User: One aspartate stands out on this target's surface: it sits on a helix, between a cluster of other acids and a greasy patch of leucine, isoleucine and prolines. The target is aminopyrimidine aminohydrolase from Alphaproteobacteria, possibly just one domain of it, and the binder is a nanobody. Here are the sequences.
Target: MTFEEHRDTNPEARFTDWLRDGAEPHWTRMTTHRFAHELGAGTLGDAVAARYLVQDYAFVNSFVALLGYAIAYAPSMPSKRQFAQFAAAVTADENDFFLRSFRELAVPEPVWKTPELGPVTRDFIDLLQSAGRSGSYAQALSVLCAAEWSYLTWAKACPPERPRQFWLSEWIELHAIPPFEAFVTWLREETDRVGASVDDETRRVMAANFRRMMELEEAFFDAAYE
Starting nanobody: QVQLQESGGGLVQAGGSLRLSCAASGHGFRFLTIGWFRQAPGKEREFVGAIIKGGGGTSYADSVKDRFTISRDNAKNTVYLEMNNLKPEDTAVYYCAAVWDWGGITLLEDEVDYWGQGTQVTVSS

Structure prediction before any mutation:
């Protein structure tokens, strides 16, 4: 179903709502995943947490590269500033979070510095690189919107009483504090704006990227238990 | 929602010392840049100093540099202002202020997200 066909029966539908609907059931499975529940409850096992964090850190470099492409493609200084500010948070606060977590979980330096990439992690990196190298702002938005909006969604659903383990509680906070929520709100609005202005072929590519991201996000949480 | 509560104010003689505390409630304390402003009677509120999120660097107004020290305890969600060699000119209401430090935002009065109620410091000669 095209976005135009969807709008015929849903005239007030946002483009990002159409993207999310087209990514079901993976969106719901990811955002209500066992991993998110156990993380929020403080019952996620240390081995599961460590495997997840090692694999997540392994693609951070590619994710920051995608933000660099988004800065380059963004059409205005205010749009570029949004991505630049987020990249500053990822390379500082989030990077610090990973390093402290590896220390507390006793992950040996070679394991997180030169990790063995899982197949889901490799597929994630491939998609980030493809979207970044595409020359398309729309493609970069589709991938970023899927990743960050889904993370905001599960993080906001976590219980208000946070786990005592900082490698759990800070991961929730990084994806739930007001500036991250503000960034995701803006990112959805920007994706809605671009989706309204591009042709149907570009919308199809955005939808395929968004769906594939949600498949990978679900699989990524699954892989932490393997 | 973050709430800030100052404590430790009071009366002290010139040359003395005082420690103020700013306890934060709510989530995300580690991601807040927190600092202090002060307002003397009849004057505009002025910046005193700040400590960058996560226990980062500190900055101070020239008038208090080398006399005041800011520190933070992320485990206790608390920021401290150690005030030494106090002068009558330091007499003011001291306000704790916090801003979500996203991507290197500095602590500017008009960008402050949360204010405390203030605590009175009086330095007698």
């Amino acid at each position: 179903m095209t976005f135009e066909e969807h709008r015929d029966t849903n005239p007030e539908a946002r483009f990002t709502d159409w993207l999310r609907d087209g990514a079901e059931p993976h969106w719901t499975r990811m955002t209500t995943h066992r991993f998110a529940h156990e993380l929020g409850a403080g019952t996620l096992g240390d081995a599961v947490a460590a495997r997840y964090l090692v694999q997540d850190y392994a693609f951070v470099n590619s994710f920051v590269a995608l933000l660099g492409y988004a800065i380059a493609y963004a059409p205005s200084m205010p749009s570029k500033r949004q991505f630049a500010q987020f990249a500053a948070a990822v390379t500082a606060d989030e990077n610090d979070f990973f390093l402290r977590s590896f220390r507390e979980l006793a992950v040996p330096e070679p394991v997180w510095k030169t990790p063995e990439l899982g197949p889901v992690t490799r597929d994630f990196i491939d998609l980030l690189q493809s979207a970044g190298r595409s020359g398309s702002y729309a493609q970069a938005l589709s991938v970023l919107c899927a990743a960050e909006w889904s993370y905001l969604t599960w993080a906001k659903a976590c219980p208000p009483e946070r786990p005592r383990q900082f490698w759990l509680s800070e991961w929730i906070e990084l994806h739930a504090i007001p500036p991250f929520e503000a960034f995701v709100t803006w990112l959805r609005e920007e994706t809605d704006r671009v989706g309204a202005s591009v042709d149907d072929e570009t919308r199809r590519v955005m939808a395929a990227n968004f769906r594939r991201m949600m498949e990978l996000e679900e699989a990524f949480f699954d892989a932490a238990y393997e | 929602q973050v709430q800030l509560q100052e404590s430790g104010g009071g009366l002290v003689q010139a040359g003395g010392s005082l420690r103020l505390s700013c306890a934060a409630s709510g989530h995300g304390f580690r991601f807040l840049t927190i600092g202090w402003f002060r307002q003397a009677p009849g004057k505009e509120r002025e910046f005193v100093g700040a400590i960058i999120k996560g226990g980062g660097g500190t900055s101070y107004a020239d008038s208090v540099k080398d006399r005041f020290t800011i520190s933070r305890d992320n485990a206790k969600n608390t920021v401290y202002l150690e005030m030494n060699n106090l002068k009558p000119e330091d007499t003011a209401v001291y306000y704790c202020a916090a801003v979500w430090d996203w991507g290197g935002i500095t602590l500017l009065e008009d960008e402050v997200d949360y204010w405390g109620q203030g605590t009175q410091v009086t330095v007698s000669s």
Which residues meet that aspartate, and what surrounds it?

Expert: It is the target's Asp93. In the starting model, the binder's Lys53 (CDR2) forms a salt bridge with it and Phe31 (CDR1) packs against it. Nearby, Arg30 pairs with the target's Asp96 and Glu170, while Trp100 and Trp102 (CDR3) cover its greasy surfaces. Numbers simply count along each chain. All of these poses, and every effect on binding we discuss, come from computed structure predictions; nothing has been measured in a laboratory.

User: Take a candidate with Phe31→Asp, Trp102→Leu and Gly103→Leu. Phe31 packs on the target's Asp93, Leu174 and Ile177; Trp102 covers Gln85, Phe86, Ala89, Pro179 and Phe180; Gly103 only grazes Gln85 and Ala88. What is the expected affinity change?

Expert: A large predicted decrease, so the parent sequence stays as it was. The model finds no settled placement for this binder, so there are no new contacts to read. One plausible factor is that Asp31 puts a negative charge near the target's own Asp93, but the three substitutions can't be separated.

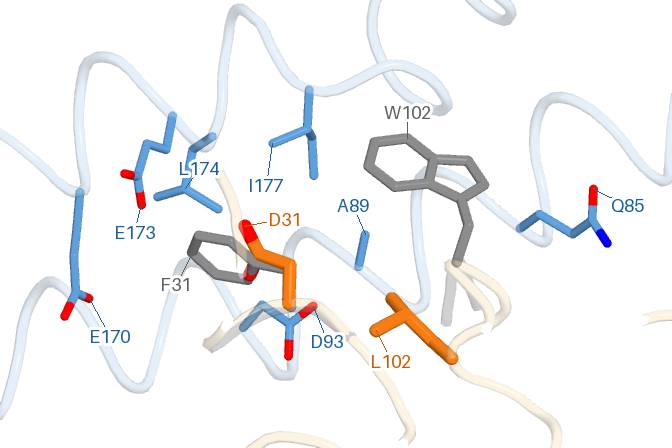
Close-up of Phe31→Asp and Trp102→Leu laid onto the earlier pose, with old side chains gray, new ones orange and target residues, including Asp93, Leu174 and Ile177, blue. Each close-up shows one of several predicted models, with close polar atoms joined by dashes; the text counts only contacts that most of the models share.

User: Now Phe31→Asn with Ile105→Ser. Phe31 has the same greasy neighbors as before, and Ile105, in CDR3, has no steady contact with the target. Should I expect this pair to leave binding intact, or change it?

Expert: Change it, much for the worse, by prediction. The parent sequence is kept. Again the model can't settle on a pose. Asparagine is smaller and more polar than phenylalanine, which probably suits the target's Leu174 and Ile177 poorly, though Ser105 may share the blame.

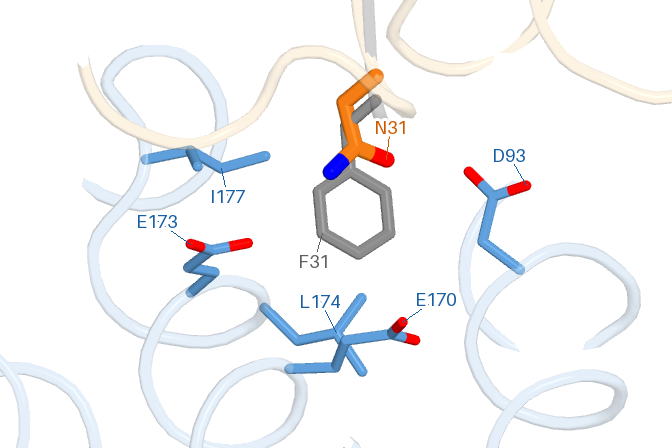
Close-up of Phe31→Asn beside the target's Asp93, Glu170, Glu173, Leu174 and Ile177.

User: What would you expect if Gly28→Asp, Phe31→Tyr and Lys53→Gln were applied together? Gly28 makes a backbone hydrogen bond to the target's Glu173, Phe31 packs as described, and Lys53 holds its salt bridge with Asp93.

Expert: Expect far weaker binding, according to the model, and no change of parent. The interface can't be placed with any confidence. Asp28 would bring a negative charge close to the target's Glu173, a likely source of repulsion, but nothing here shows which of the three matters most.

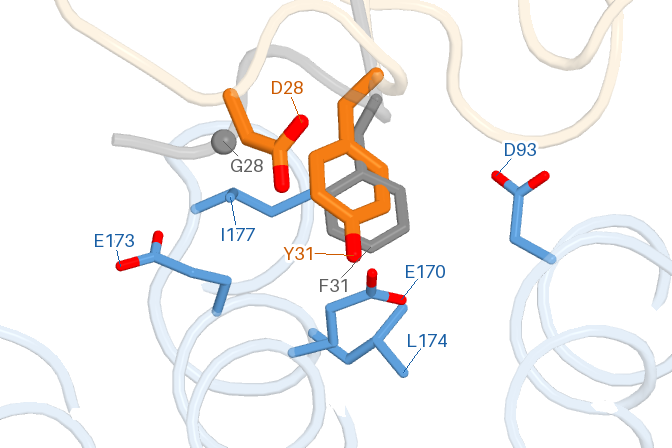
Close-up of Gly28→Asp and Phe31→Tyr near the target's Asp93, Glu170, Glu173, Leu174 and Ile177.

User: I'm deciding whether to order a candidate with a single substitution, His27→Asn. In CDR1, His27 uses its side chain to hydrogen-bond the backbone of the target's Pro160, and it packs on Arg162 and Glu173. Better or worse than the parent sequence?

Expert: Better; predicted binding improves, and this candidate becomes the new parent sequence. Asn27 keeps the hydrogen bond to Pro160's backbone and still packs on Arg162 and Glu173. The contacts are the same, so they don't explain the gain.

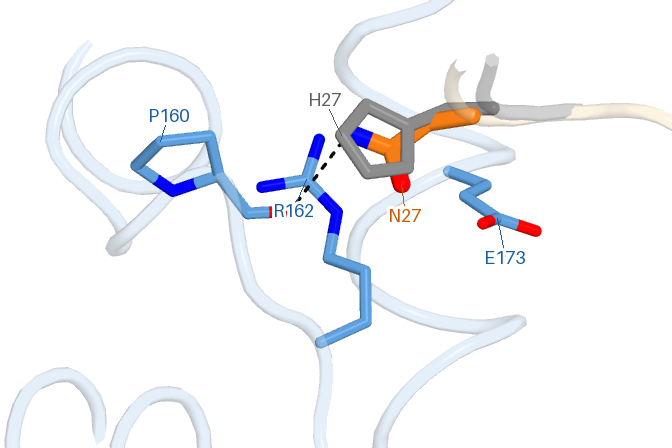
Close-up of His27→Asn near the target's Pro160, Arg162 and Glu173.

User: With Asn27 in place, assess whether Arg30→Asp, Phe31→Trp and Trp100→Val damage binding. Arg30 bridges to the target's Asp96 and Glu170 and lies against Arg100, a like charge. Phe31 packs on Asp93, Glu173, Leu174 and Ile177, and Trp100 on Ile177, Pro178 and Pro179.

Expert: They do; the computed loss is large, and the parent sequence stands. No dependable pose emerges. Asp30 reverses the charge facing two target acids, which is likely to hurt, but the three effects remain tangled.

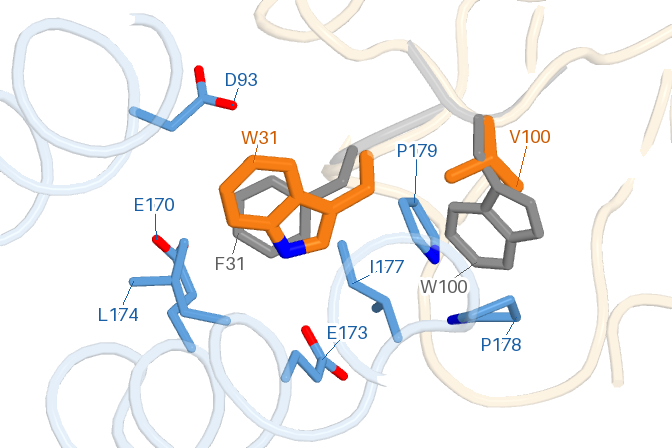
Close-up of Phe31→Trp and Trp100→Val laid onto the earlier pose, with the target's Asp93, Leu174, Ile177, Pro178 and Pro179 among the residues drawn.

User: What is the expected affinity change for Trp102→Phe on its own? In the current parent, Trp102 packs on the target's Phe86, Ala89, Pro179 and Phe180.

Expert: None to speak of, as modelled, so the parent sequence is retained. Phe102 packs on Ala89, Asp93, Ile177 and Pro179, letting go of Phe86 and Phe180. Both side chains are large and aromatic, which may be why one stands in for the other here.

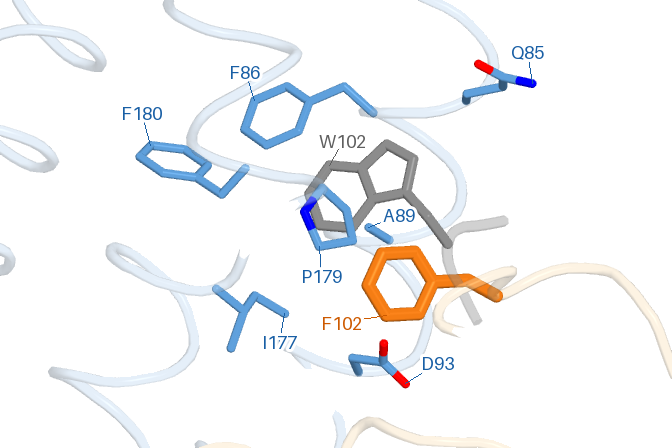
Close-up of Trp102→Phe among the target's Gln85, Phe86, Ala89, Asp93, Ile177, Pro179 and Phe180.

User: Three neighbors in CDR1 next: Asn27→Phe, Gly28→Tyr and Phe31→Tyr. Asn27 bonds to Pro160's backbone and packs on Arg162 and Glu173, Gly28's backbone bonds to Glu173, and Phe31 sits on its greasy patch. Should I expect binding to the target to stay intact, or change?

Expert: Change, and much for the worse, in the predictions; the parent sequence is unchanged. Phe27 moves to the target's Ser169 and Glu170. Tyr28 hydrogen-bonds to Glu173 and packs there and on Ile177. Tyr31 keeps Asp93 and Leu174 and gains a hydrogen bond to Glu170. Meanwhile, Arg30 loses its salt bridge with Glu170 and Lys53 its packing on Asp93. Phe27 can't replace asparagine's polar bond to Pro160, which probably contributes.

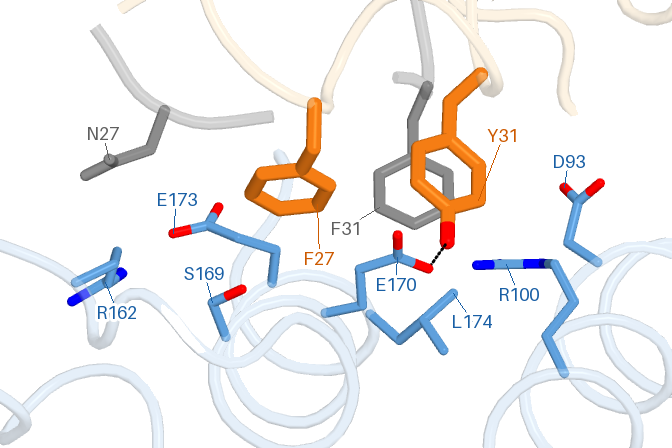
Close-up of Asn27→Phe and Phe31→Tyr near the target's Asp93, Arg100, Arg162, Ser169, Glu170, Glu173 and Leu174.

User: What would you expect if Arg30→Glu, Lys53→Gln and Tyr114→Ile were applied? Arg30 and Lys53 make salt bridges to target acids, Arg30 to Asp96 and Glu170 and Lys53 to Asp93. Tyr114, in CDR3, just brushes Pro178.

Expert: Expect weaker binding, on the model's reading, and the same parent. Glu30 now lies against the target's Glu170, so like charges meet, a probable cost. Gln53 and Ile114 make no steady contact, Gly28 loses its backbone bond to Glu173, and Phe31 no longer packs on Asp93. The combination doesn't reveal each substitution's share.

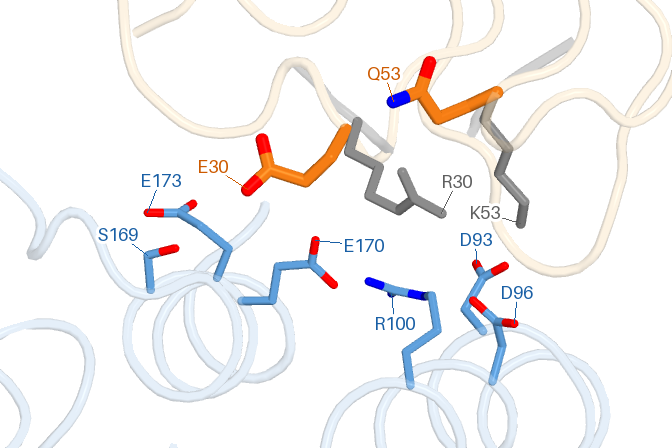
Close-up of Arg30→Glu and Lys53→Gln near the target's Asp93, Asp96, Arg100, Ser169, Glu170 and Glu173.

User: I'm deciding whether to order Gly28→Ser alone. Gly28 touches the target through a backbone hydrogen bond to Glu173. Is the candidate better or worse?

Expert: Worse; predicted binding drops, and Gly28 stays in the parent sequence. Ser28 still hydrogen-bonds to the target's Glu173, though no longer through its backbone. Keeping a bond is evidently not enough in the model. Glycine has no side chain, so even serine's small one may be unwelcome here.

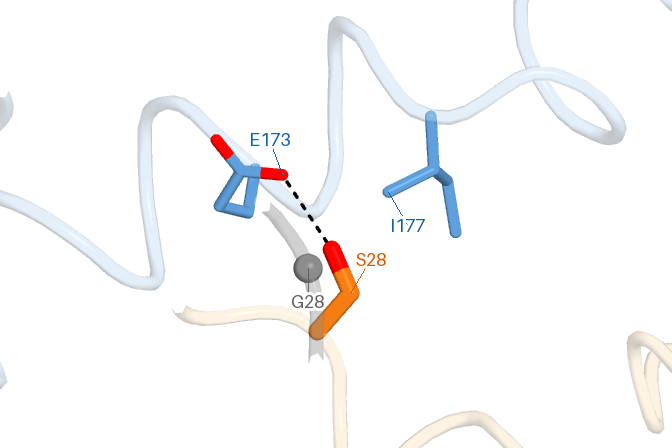
Close-up of Gly28→Ser near the target's Glu173 and Ile177.

User: Assess whether Trp102→Phe combined with Ile105→Ala damages binding. Trp102 packs on Phe86, Ala89, Pro179 and Phe180, and Ile105 has no steady target contact.

Expert: It doesn't; the prediction is improved binding, and the pair enters the parent sequence. Phe102 packs on the target's Phe86, Ala89, Ile177, Pro179 and Phe180, and Gly103 gains a backbone hydrogen bond to Asp93. Phe31 and Lys53 stop packing on Asp93, though Lys53 keeps its salt bridge. Since Trp102→Phe alone was neutral, the gain depends on Ala105, either by itself or alongside Phe102. Ala105 touches nothing steadily, so any help is probably indirect.

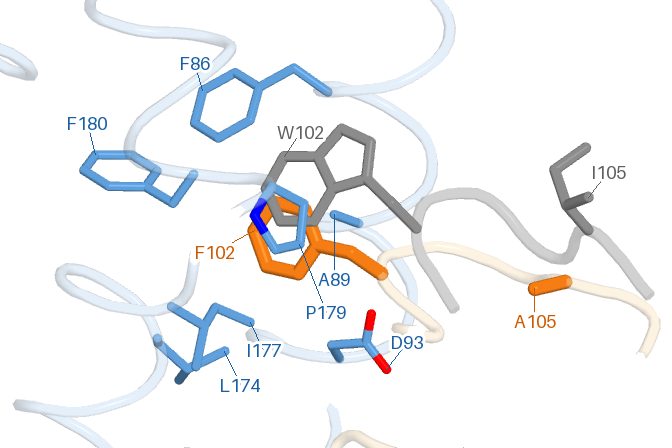
Close-up of Trp102→Phe and Ile105→Ala, with the target's Phe86, Ala89, Asp93, Leu174, Ile177, Pro179 and Phe180.

User: What is the expected affinity change for Gly54→Phe with Asp101→Asn? Gly54, in CDR2, has no steady contact, and Asp101, in CDR3, only skims the target's Asp93.

Expert: A decrease, by prediction, leaving the parent sequence alone. Phe54 does pack on the target's Asp93 and Asp96, but Asn101 makes no steady contact and Phe102 loses Phe86. That lost aromatic contact may count, though the contacts give no firm explanation.

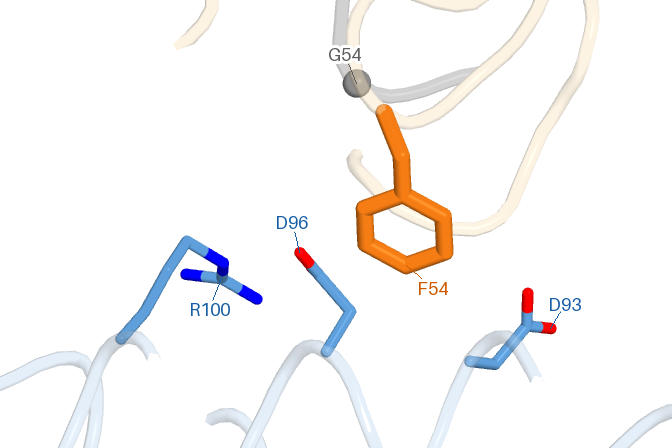
Close-up of Gly54→Phe near the target's Asp93, Asp96 and Arg100.

User: Suppose Ile52→Glu joins those two, Gly54→Phe and Asp101→Asn. Ile52, also in CDR2, has no steady contact with the target. Should I expect binding to hold or change?

Expert: Change, for the worse, in the model; the parent sequence remains. Glu52 touches nothing steadily, Phe54 packs on the target's Asp93, and Asn101 is again without a steady contact. Phe102 loses Ile177, and Gly103 loses its backbone bond to Asp93. Losing that polar link is a reasonable suspect.

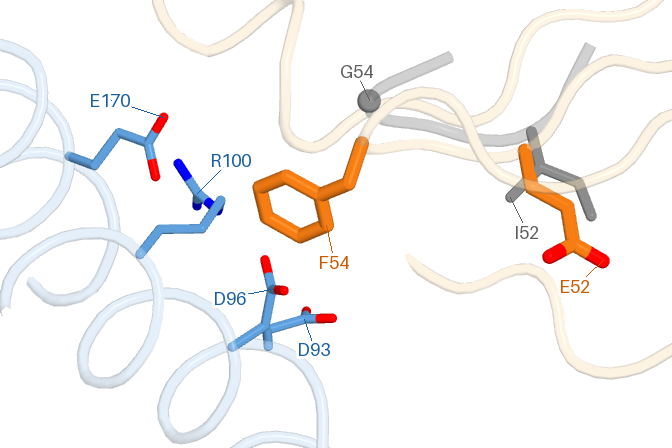
Close-up of Ile52→Glu and Gly54→Phe near the target's Asp93, Asp96, Arg100 and Glu170.

User: What would you expect from Phe31→Tyr with Gly103→Val? Phe31 now packs on Glu173, Leu174 and Ile177, and Gly103's backbone bonds to Asp93.

Expert: Expect weaker binding, the predictions suggest, with no new parent. Tyr31 packs on the target's Asp93, Leu174 and Ile177 and hydrogen-bonds to Glu170. Val103, however, has no steady contact, and Phe102 drops Phe86, Ala89 and Ile177. Valine's added bulk may disturb this stretch of CDR3, but Tyr31's part isn't isolated.

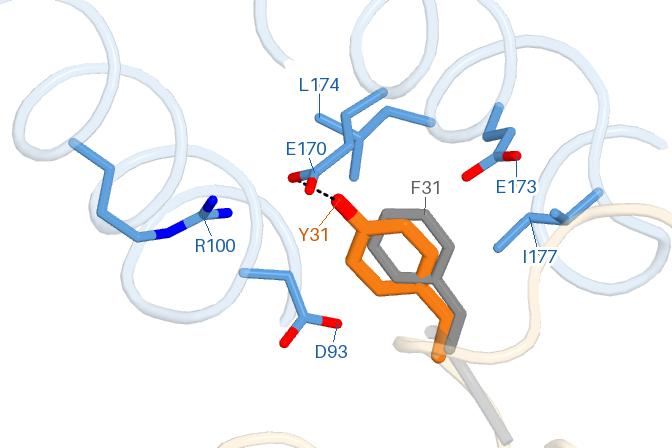
Close-up of Phe31→Tyr near the target's Asp93, Arg100, Glu170, Glu173, Leu174 and Ile177.

User: I'm deciding whether to order Lys53→Ile with Trp100→Phe. Lys53 has its salt bridge with Asp93, and Trp100 covers Ile177, Pro178 and Pro179. Better or worse than the parent sequence?

Expert: Worse, and by a wide margin in the predictions, so the parent sequence holds. No reliable pose is found. Phenylalanine is smaller than tryptophan and may cover the target's isoleucine and prolines less fully, but Ile53 could equally be responsible.

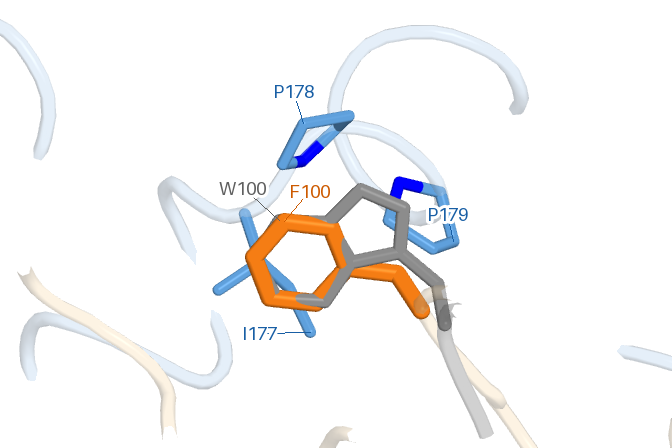
Close-up of Trp100→Phe near the target's Ile177, Pro178 and Pro179.

User: Assess whether Ile52→Glu with Gly54→Phe, leaving Asp101 alone, damages binding. Neither original residue has a steady target contact.

Expert: It doesn't; predicted binding is stable, and the parent sequence carries on. Phe54 packs on the target's Glu170, Lys53 regains packing on Asp93, and Glu52 touches nothing steadily. The same pair with Asp101→Asn came out worse, so in that setting Asn101 appears to carry a cost.

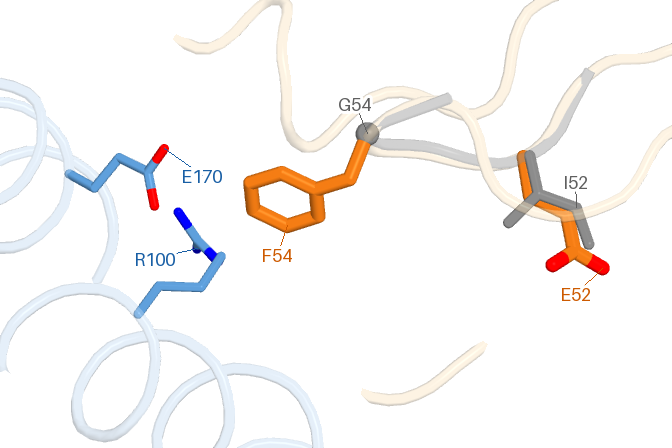
Close-up of Ile52→Glu and Gly54→Phe near the target's Arg100 and Glu170.

User: What is the expected affinity change for Asn27→His, Ile52→Lys and Phe102→Trp? Asn27 bonds to Pro160's backbone and packs on Arg162, Ile52 is free of steady contacts, and Phe102 packs on Phe86, Ala89, Ile177, Pro179 and Phe180.

Expert: A decrease, as computed, so the parent sequence keeps Asn27 and Phe102. His27 makes the same bond and also packs on the target's Glu173. Trp102 meets the same five residues as Phe102, and Lys52 meets none steadily. Lys53 packs on Asp93 again, but Gly103 loses its backbone bond there, which may matter. The contacts don't settle which substitution is to blame.

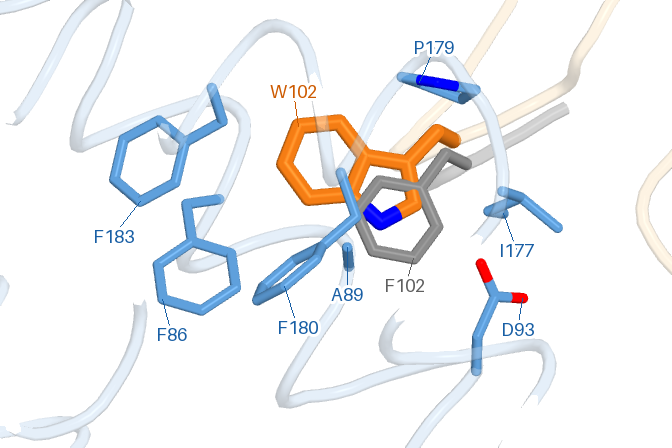
Close-up of Phe102→Trp among the target's Phe86, Ala89, Asp93, Ile177, Pro179, Phe180 and Phe183.

User: And Lys53→Ala, Gly54→Phe and Asp101→Asn together? Lys53 has the salt bridge with Asp93, Gly54 has no steady contact, and Asp101 barely reaches Asp93. Should I expect binding to stay intact, or change?

Expert: Change, for the better, in the predictions, and this becomes the parent sequence. Ala53 makes no steady contact, but Phe54 packs on the target's Asp93 and Asn101 now hydrogen-bonds to it. Phe102 gains Gln85 and loses Ile177. With Lys53 kept, the other two substitutions came out worse, so Lys53→Ala makes the difference in this setting. Perhaps the smaller alanine leaves Phe54 and Asn101 freer to meet Asp93.

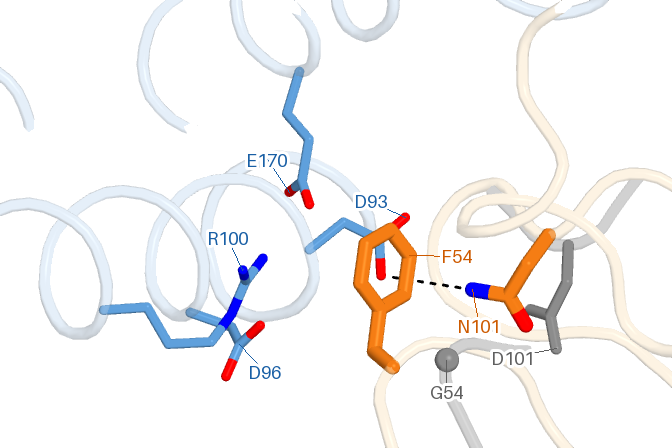
Close-up of Gly54→Phe and Asp101→Asn near the target's Asp93, Asp96, Arg100 and Glu170.

User: Which design comes out best overall, and how does it compare with the start?

Expert: That last candidate, predicted to bind far better than the starting nanobody. It carries His27→Asn, Lys53→Ala, Gly54→Phe, Asp101→Asn, Trp102→Phe and Ile105→Ala.
Best design: QVQLQESGGGLVQAGGSLRLSCAASGNGFRFLTIGWFRQAPGKEREFVGAIIAFGGGTSYADSVKDRFTISRDNAKNTVYLEMNNLKPEDTAVYYCAAVWNFGGATLLEDEVDYWGQGTQVTVSS

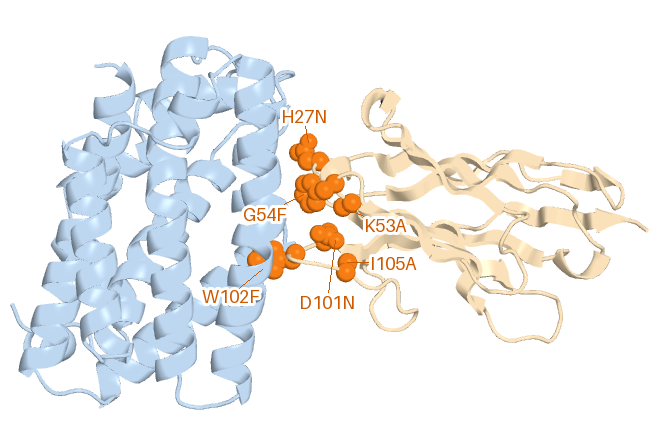
The whole final complex, target pale blue and binder pale orange, with side chains that differ from the start shown as orange spheres.

User: So what does this target want from a binder?

Expert: The predictions favor three kinds of contact.

For the greasy surface, they favor large aromatics. Phe31 lies against the target's Leu174 and Ile177, Trp100 against Ile177 and its neighboring prolines, and Phe102 against Phe86, Ala89, Pro179 and Phe180. Every candidate that changed Phe31 or Trp100 lost ground, though always with other substitutions present. At 102, phenylalanine matches tryptophan alone and belongs to a gain beside Ala105.

For the acids, they favor a positive charge at position 30, where Arg30 meets Glu170. Aspartate and glutamate there appeared only in losing combinations. Asp93 doesn't have to be met by a lysine: Phe54, Asn101 and Gly103's backbone hold it in the best design. That is a lesson about the set, since Phe54 with Asn101 fared worse while Lys53 remained.

At the edge, they favor a small polar side chain at 27, where asparagine reaches Pro160's backbone and beats histidine in a direct comparison. Glycine suits 28, where serine alone was costly. It also looks wise at 103, where leucine and valine appeared only in losing company.

What to avoid, then, is negative charge facing the target's acids, side chains added at 28 or 103, and trimming the aromatics at 31 and 100. The single-substitution results are the firmest of these lessons; those drawn from combinations deserve more caution.